The target was a nucleotidyl transferase AbiEii/AbiGii toxin family protein from Bacteroidota.

Target sequence: MDRITKLQLAFCSFLIPDDNSGINELLGTKLRALYQRSKGRDLFDLDYARRNMRVNVDEIIHCFTKYIEFATGKRAPTQKEFLLNIEGKATDSNFIGDMEGLLRPEIKFDVAAAFDWLKADVIQKM

Starting minibinder: QNFSLFEFSKNLSEKEFQKLKKRIIDFLEEEGVTKFAKNVKKAKSIMDIAALFFGDDIEDLLN

In silico complex, binder last:
């Protein structure tokens, strides 16, 4: 877990006083970042969390919706809008290249599996 | 009920905000991110602090 994610989780733990540690709140902000910018690290973080932690996708989407509205003053994207956005990123060299400098050789990241999960388990619920 | 940062913010008194802000600043200073702590000191609400932690410019605060 990188330093930024550790700081963000610590912030969440100041606000949320139970065992959840704020992971769903954090992942809502990561889903917002994934939509609004072209950084593959955001997909990596979401995939890492869903594989290694107990997450609540309905809560993640709720937080995402609030952060998008807060950040832009506009409604959150529809399922179709999000899917189109993600499909454009799958072929974007900036999106893919962002992760190459951050991944240690021993860390396996299956981009296709991460996108498949995102579509089937997150975007489908939007 | 699910946690909501926006509801949390609405229900946070000024006294509670200042206490929480101090705890966050102390944490950031212990982590050695002094520029980040300086930016948090300027915050007037918990939403201002959240914007620093979750915003796209957080990397600039670590330098």

Every structure and every effect on binding here was computed, and none was measured.

## Mutant 1: F3P, L5M, A50M

Together, F3P, L5M and A50M gave a stronger predicted interaction than the starting design. Binder L5 had rested on target Y67, whereas M5 lay against C12, L15, I16 and E25, with a backbone hydrogen bond to E25. A flexible methionine may suit that largely nonpolar patch. Binder P3 only grazed the target, and M50 stayed on target F11. We could not apportion the credit, and all three were carried forward in the incumbent, our best design so far.

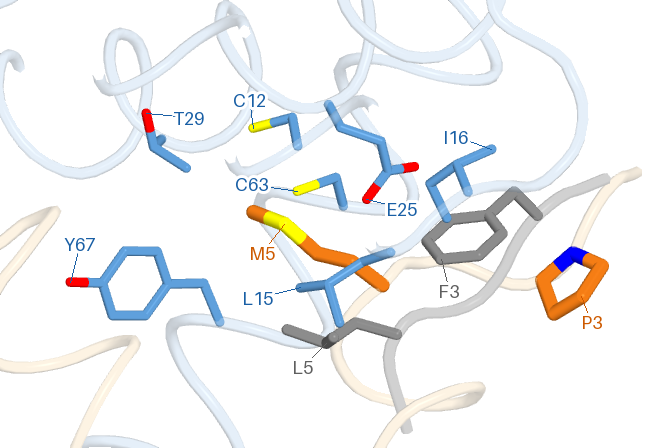
L5M and F3P near target C12, L15, I16, E25 and Y67, with old side chains gray, new ones orange and target residues blue. Only one of the repeated predictions is pictured each time, with dashes for its possible hydrogen bonds; some don't hold up in repeat predictions, and the text doesn't count them.

## Mutant 2: S4Q, F8Y

S4Q with F8Y was predicted to destabilize the complex. Binder residue 4 left target C63 for I16 and a backbone hydrogen bond to E25. Binder Y8 met target L15 just as F8 had, its hydroxyl finding no partner. We kept the incumbent.

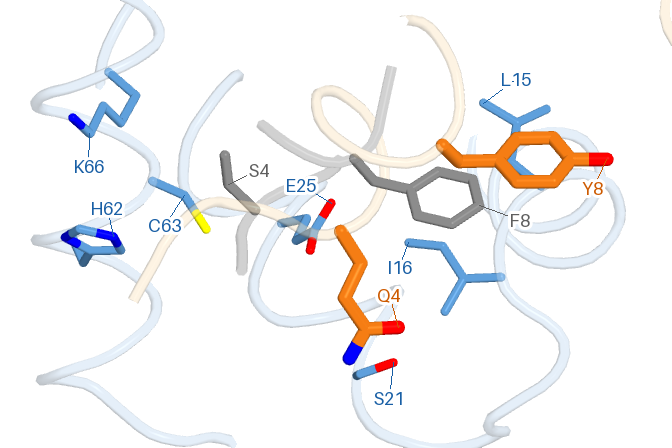
S4Q and F8Y near target L15, I16, E25 and C63.

## Mutant 3: M50I

M50I appeared, computationally, to compromise binding. Isoleucine kept target F11 and added L15, but binder M5 lost target C12, F6 lost C63 and I46 lost F11. Perhaps a branched side chain fitted less easily among its neighbors. Methionine stayed.

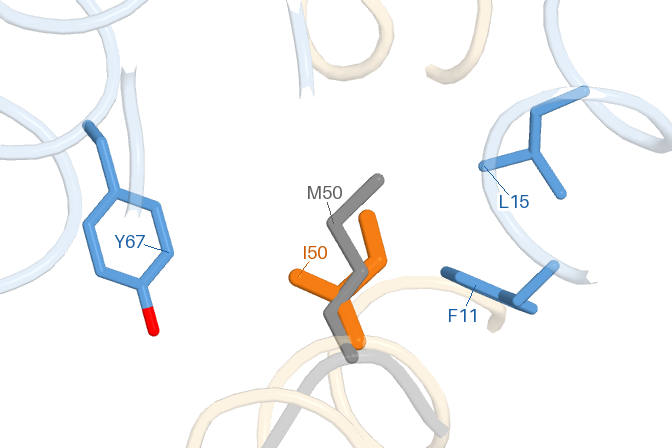
M50I beside target F11, L15 and Y67.

## Mutant 4: K10D, F53L, F54L

With K10D, F53L and F54L, the binder's predicted hold was weaker. Binder position 10 had no lasting contact either way. L53 kept target F11 but lost L7 and the backbone hydrogen bond to Q8, while L54 moved off F11 and C12 toward Y67 and F70. The larger rings probably covered this surface better, and the incumbent stood.

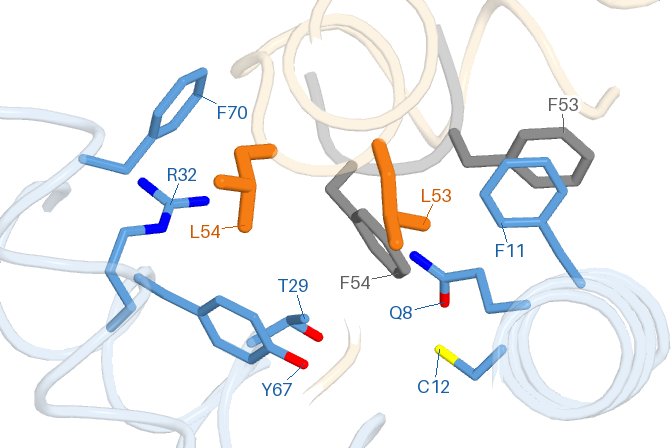
F54L and F53L among target Q8, F11, C12, T29, R32 and F70.

## Mutant 5: F27I, E31S

F27I and E31S lowered the predicted affinity. Binder F27 had spanned target L7, A10 and F14, but isoleucine merely brushed F14. Serine gave up E31's contact with target L7 and its backbone hydrogen bond to R3. Both replacements seemed too short to bridge from the second helix, and neither was kept.

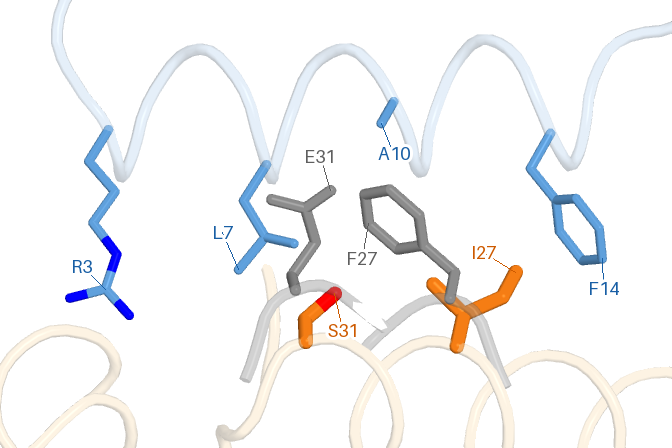
F27I and E31S facing target R3, L7, A10 and F14.

## Mutant 6: N2Y, I58E

The mutant carrying N2Y and I58E roughly matched the incumbent's predicted strength. Where N2 had hardly engaged, binder Y2 lay against target I16, S21, E59, H62 and C63 and hydrogen-bonded to E25. Binder E58 traded nonpolar contact with target I4 for a hydrogen bond to Q8 and a salt bridge to R37. Gains and losses may have cancelled, and the incumbent remained.

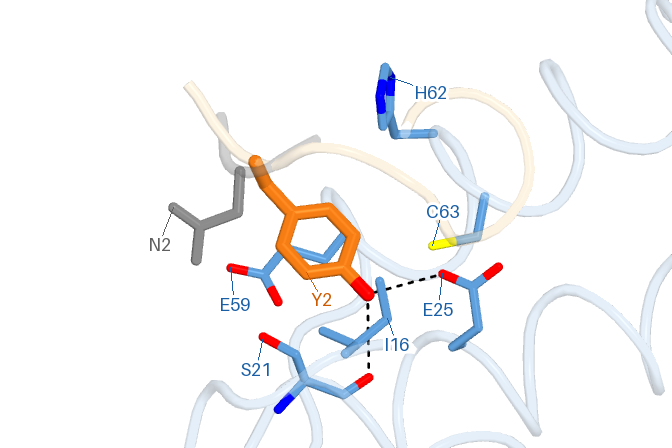
N2Y among target I16, S21, E25, E59, H62 and C63.

## Mutant 7: F36L

F36L left the complex's modelled stability about unchanged. Binder F36 had only skimmed target L7. Leucine made no lasting contact, and binder V33 met L7 instead. The position looked peripheral, and F36 stayed.

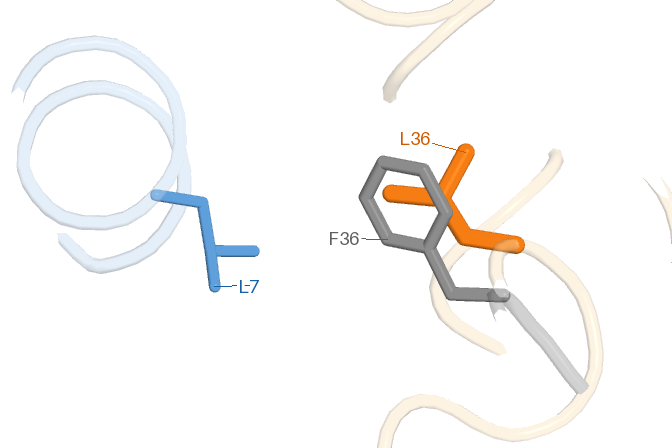
F36L near target L7.

## Mutant 8: S4P

S4P appeared to boost predicted binding greatly. Yet proline gave up serine's contact with target C63 and only grazed I16, S21, E25 and E59. Look next door, though: binder P3 now settled against target E25 and C63, and Q1 made a backbone hydrogen bond to H62. Proline restricts the backbone, and at the start of the first helix it plausibly held this segment in a favorable shape. This became the incumbent.

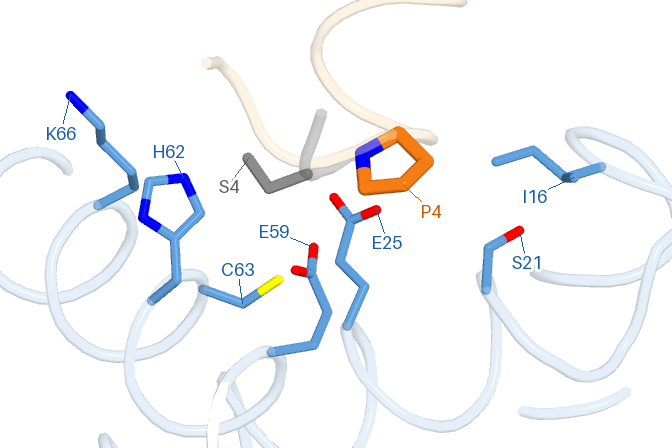
S4P near target I16, S21, E25, E59 and C63.

## Mutant 9: P4N

With P4N, the computed hold was far weaker. Asparagine gained a hydrogen bond to target H62, but binder Q1 lost its own, and P3 came off target E25 and C63. That supported the idea that proline worked by positioning its neighbors, and we kept it.

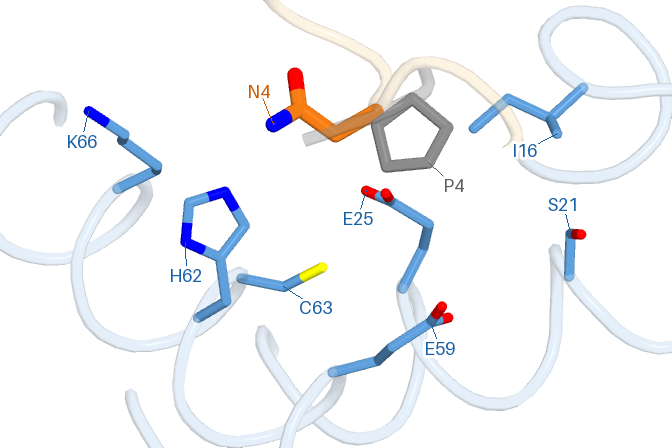
P4N near target E25, H62 and C63.

## Mutant 10: P3K, P4T, F8V

P3K, P4T and F8V sharply reduced predicted affinity. Binder P3 had nestled against target E25, C63, K66 and Y67, while lysine just brushed I16. T4 made only glancing contacts, and V8 scarcely reached target L15. Losing both prolines probably loosened the N-terminus, though valine may have contributed. The incumbent stood.

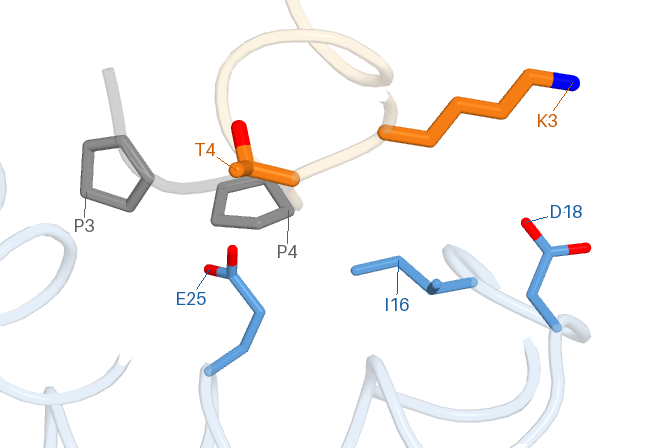
P3K and P4T near target I16, D18 and E25, with the old binder laid onto the new pose.

## Mutant 11: Q1M, E31Y, F53Y

Combining Q1M, E31Y and F53Y made the predicted interaction far weaker. Binder Q1, E31 and F53 had made backbone hydrogen bonds to target H62, R3 and Q8, respectively. The mutant could not be placed reliably, so we had no new contacts to explain the loss, and we discarded it.

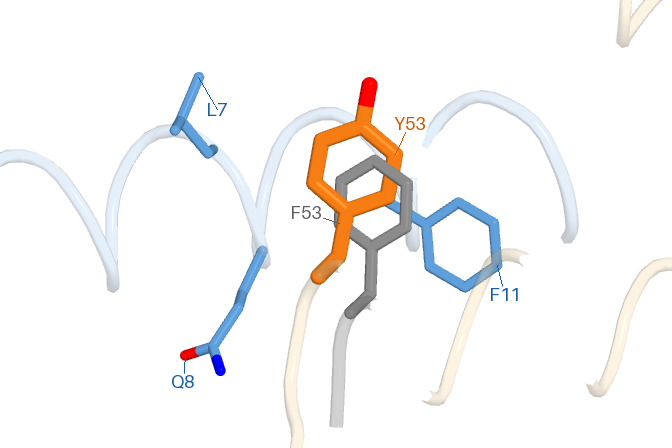
F53Y beside target L7, Q8 and F11, with the mutant laid onto the earlier design's pose.

## Mutant 12: M5E, F54W, D56N

M5E, F54W and D56N strongly destabilized the modelled complex, and the binder docked differently. Glutamate lost M5's contacts, perhaps because its charge suited neither the nonpolar patch nor target E25. Binder W54 kept target F11 and C12 but lost L26, T29 and R32. Neutral N56 gave up the salt bridge to target R32. Any of these could have mattered, and none was kept.

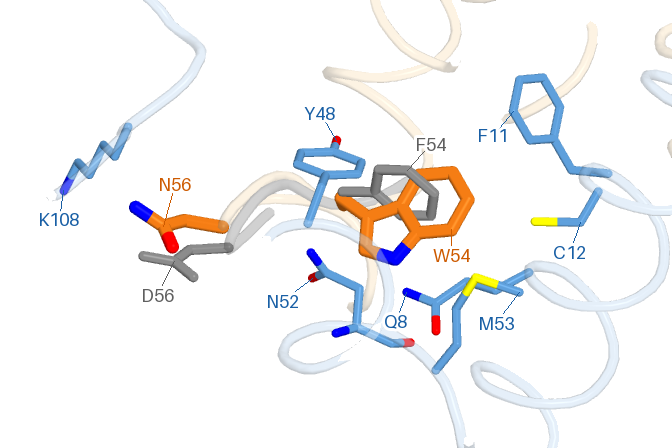
F54W and D56N with target Q8, F11, C12 and Y48, the old binder laid onto the new pose.

## Mutant 13: F6K

F6K appeared to compromise predicted binding severely. Lysine still reached target F70, but the backbone hydrogen bond to E25 vanished, the binder shifted, and its P3 left target E25 and C63. An aromatic ring here probably helped seat the whole segment. The incumbent remained.

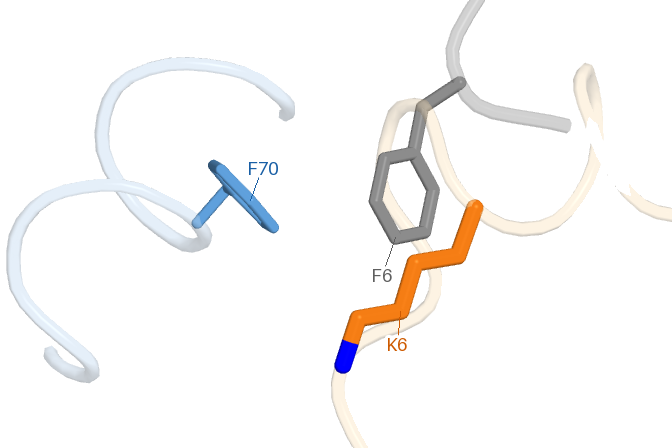
F6K beside target F70, with the old binder laid onto the new pose.

## Mutant 14: P3F

Restoring the original phenylalanine with P3F left the predicted hold far weaker. The ring kept target E25, C63 and K66 but missed Y67. Meanwhile, binder F6 lost its backbone hydrogen bond to target E25, and M50 lost L15. With P4 alongside, proline's compact, rigid shape seemed to matter more than bulk, so P3 stayed.

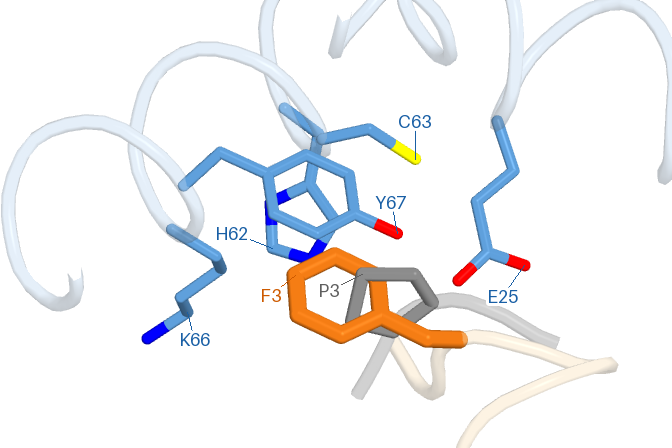
P3F among target E25, C63, K66 and Y67.

## Mutant 15: I58Q

I58Q greatly weakened predicted affinity. Binder I58 had lain against target I4 and Q8. Glutamine retained only I4, which binder E59 no longer touched. Those modest changes did not fully explain so large a drop. Glutamate had been tolerated here alongside N2Y, but it had gained a salt bridge that glutamine cannot make. We kept isoleucine.

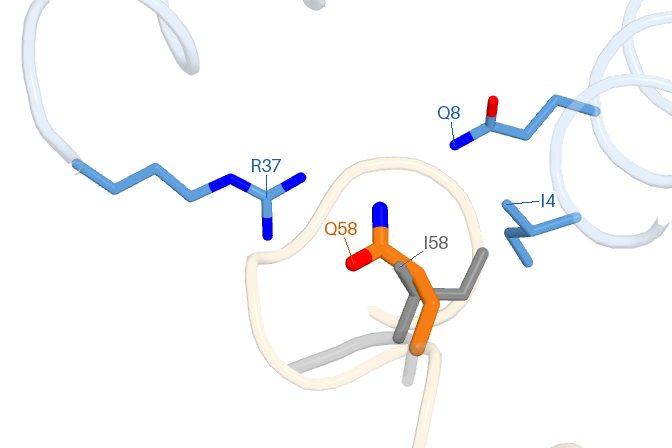
I58Q near target I4, Q8 and R37.

## Mutant 16: F6Y, L62M

F6Y with L62M gained predicted strength over the incumbent. Binder Y6 preserved the contact with target F70 and the backbone hydrogen bond to E25, and added Y67. At the other end, binder M62 reached beyond target I4 to R3 and L7. Each slightly longer side chain covered more surface, so either could have helped. Both entered the new incumbent.

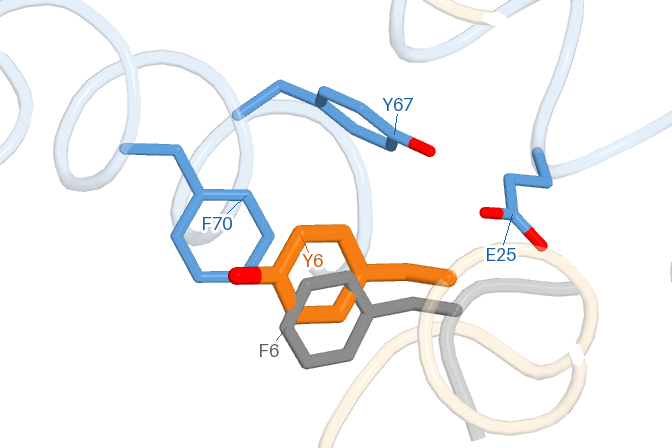
F6Y beside target E25, Y67 and F70.

## Mutant 17: P3F, P4S, Y6F

Reverting with P3F, P4S and Y6F was predicted to destabilize the complex greatly. Binder F3 only skimmed target I16 and E25, abandoning proline's place against C63, K66, Y67 and F70. S4 made light contacts, and F6 lacked the backbone hydrogen bond to target E25. This fitted the earlier losses on replacing either proline, and the incumbent stood.

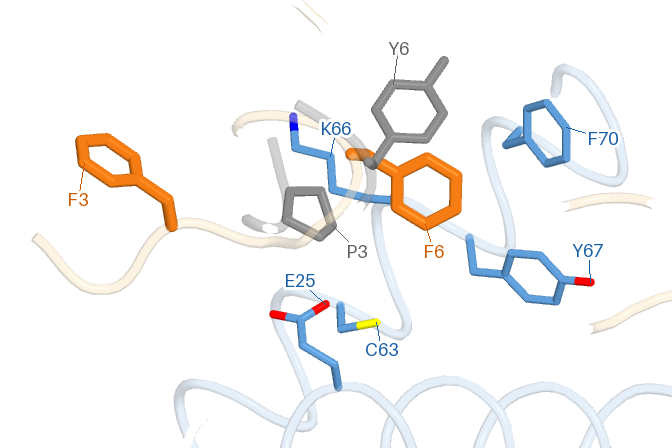
Y6F and P3F near target E25, C63, K66, Y67 and F70.

## Mutant 18: L20V, R23Y, F53H

L20V, R23Y and F53H appeared, in the prediction, to compromise binding heavily. Binder L20 and R23 had covered target F14, and F53 had covered L7 and F11. A shorter valine or a more polar histidine might have weakened that cover, but without a trustworthy placement we could not tell. None was kept.

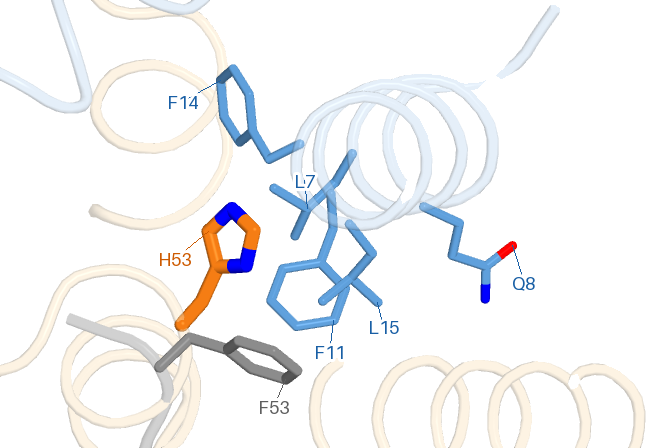
F53H near target L7, Q8, F11, F14 and L15.

## Mutant 19: F8L, F53Y

With F8L and F53Y, the predicted hold was about the same. Binder L8 touched target L15 more lightly than F8 had. Y53 kept target L7, F11 and the backbone hydrogen bond to Q8, and also leaned against Q8. Tyrosine thus seemed tolerable, suggesting that it alone had not caused mutant 11's loss. The incumbent remained.

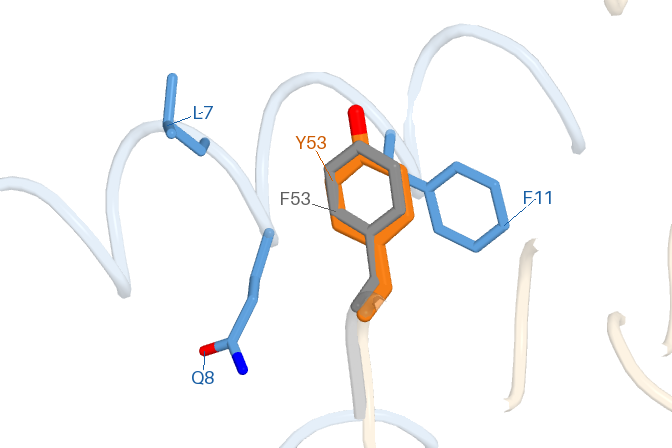
F53Y beside target L7, Q8 and F11.

## What the predictions favored

The best design was mutant 16, carrying F3P, S4P, L5M, F6Y, A50M and L62M. Its interface was confidently modelled, and its predicted binding was far better than the starting design's.

Final sequence: QNPPMYEFSKNLSEKEFQKLKKRIIDFLEEEGVTKFAKNVKKAKSIMDIMALFFGDDIEDLMN

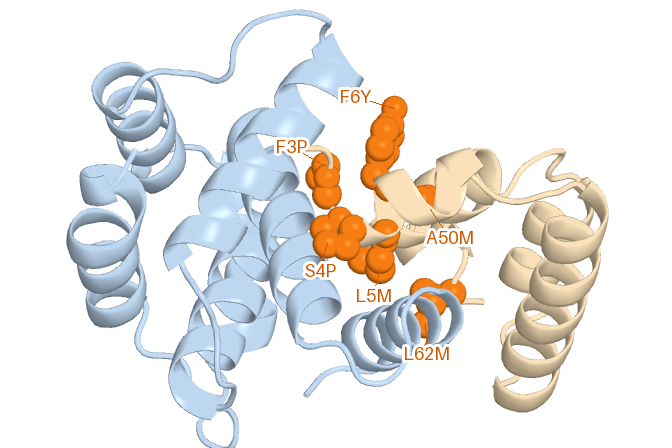
The final complex, with the target pale blue, the binder pale orange and side chains that differ from the start as orange spheres.

So what did this target want? The predictions favored nonpolar cover over its L7, F11, F14 and L15. The binder supplied that with aromatic rings at 27, 53 and 54, leucine at 20, and methionine rather than isoleucine at 50.

At the binder's N-terminus, they favored prolines at 3 and 4, methionine at 5 against target C12, L15 and I16, and an aromatic ring at 6 against target Y67 and F70. At the C-terminus, the best design set I58 and M62 against target I4, while its acidic D56 and E59 paired with target R32, R37 and R41.

The predictions argued against replacing either proline, or placing lysine at binder position 6 or glutamine at 58. Less certainly, since these came in combinations, they disfavored shrinking the rings at 27, 53 and 54, putting a charge at 5, or removing the one at 56. Extra contacts alone were no guarantee, and the favored proline at 4 hardly touched the target at all.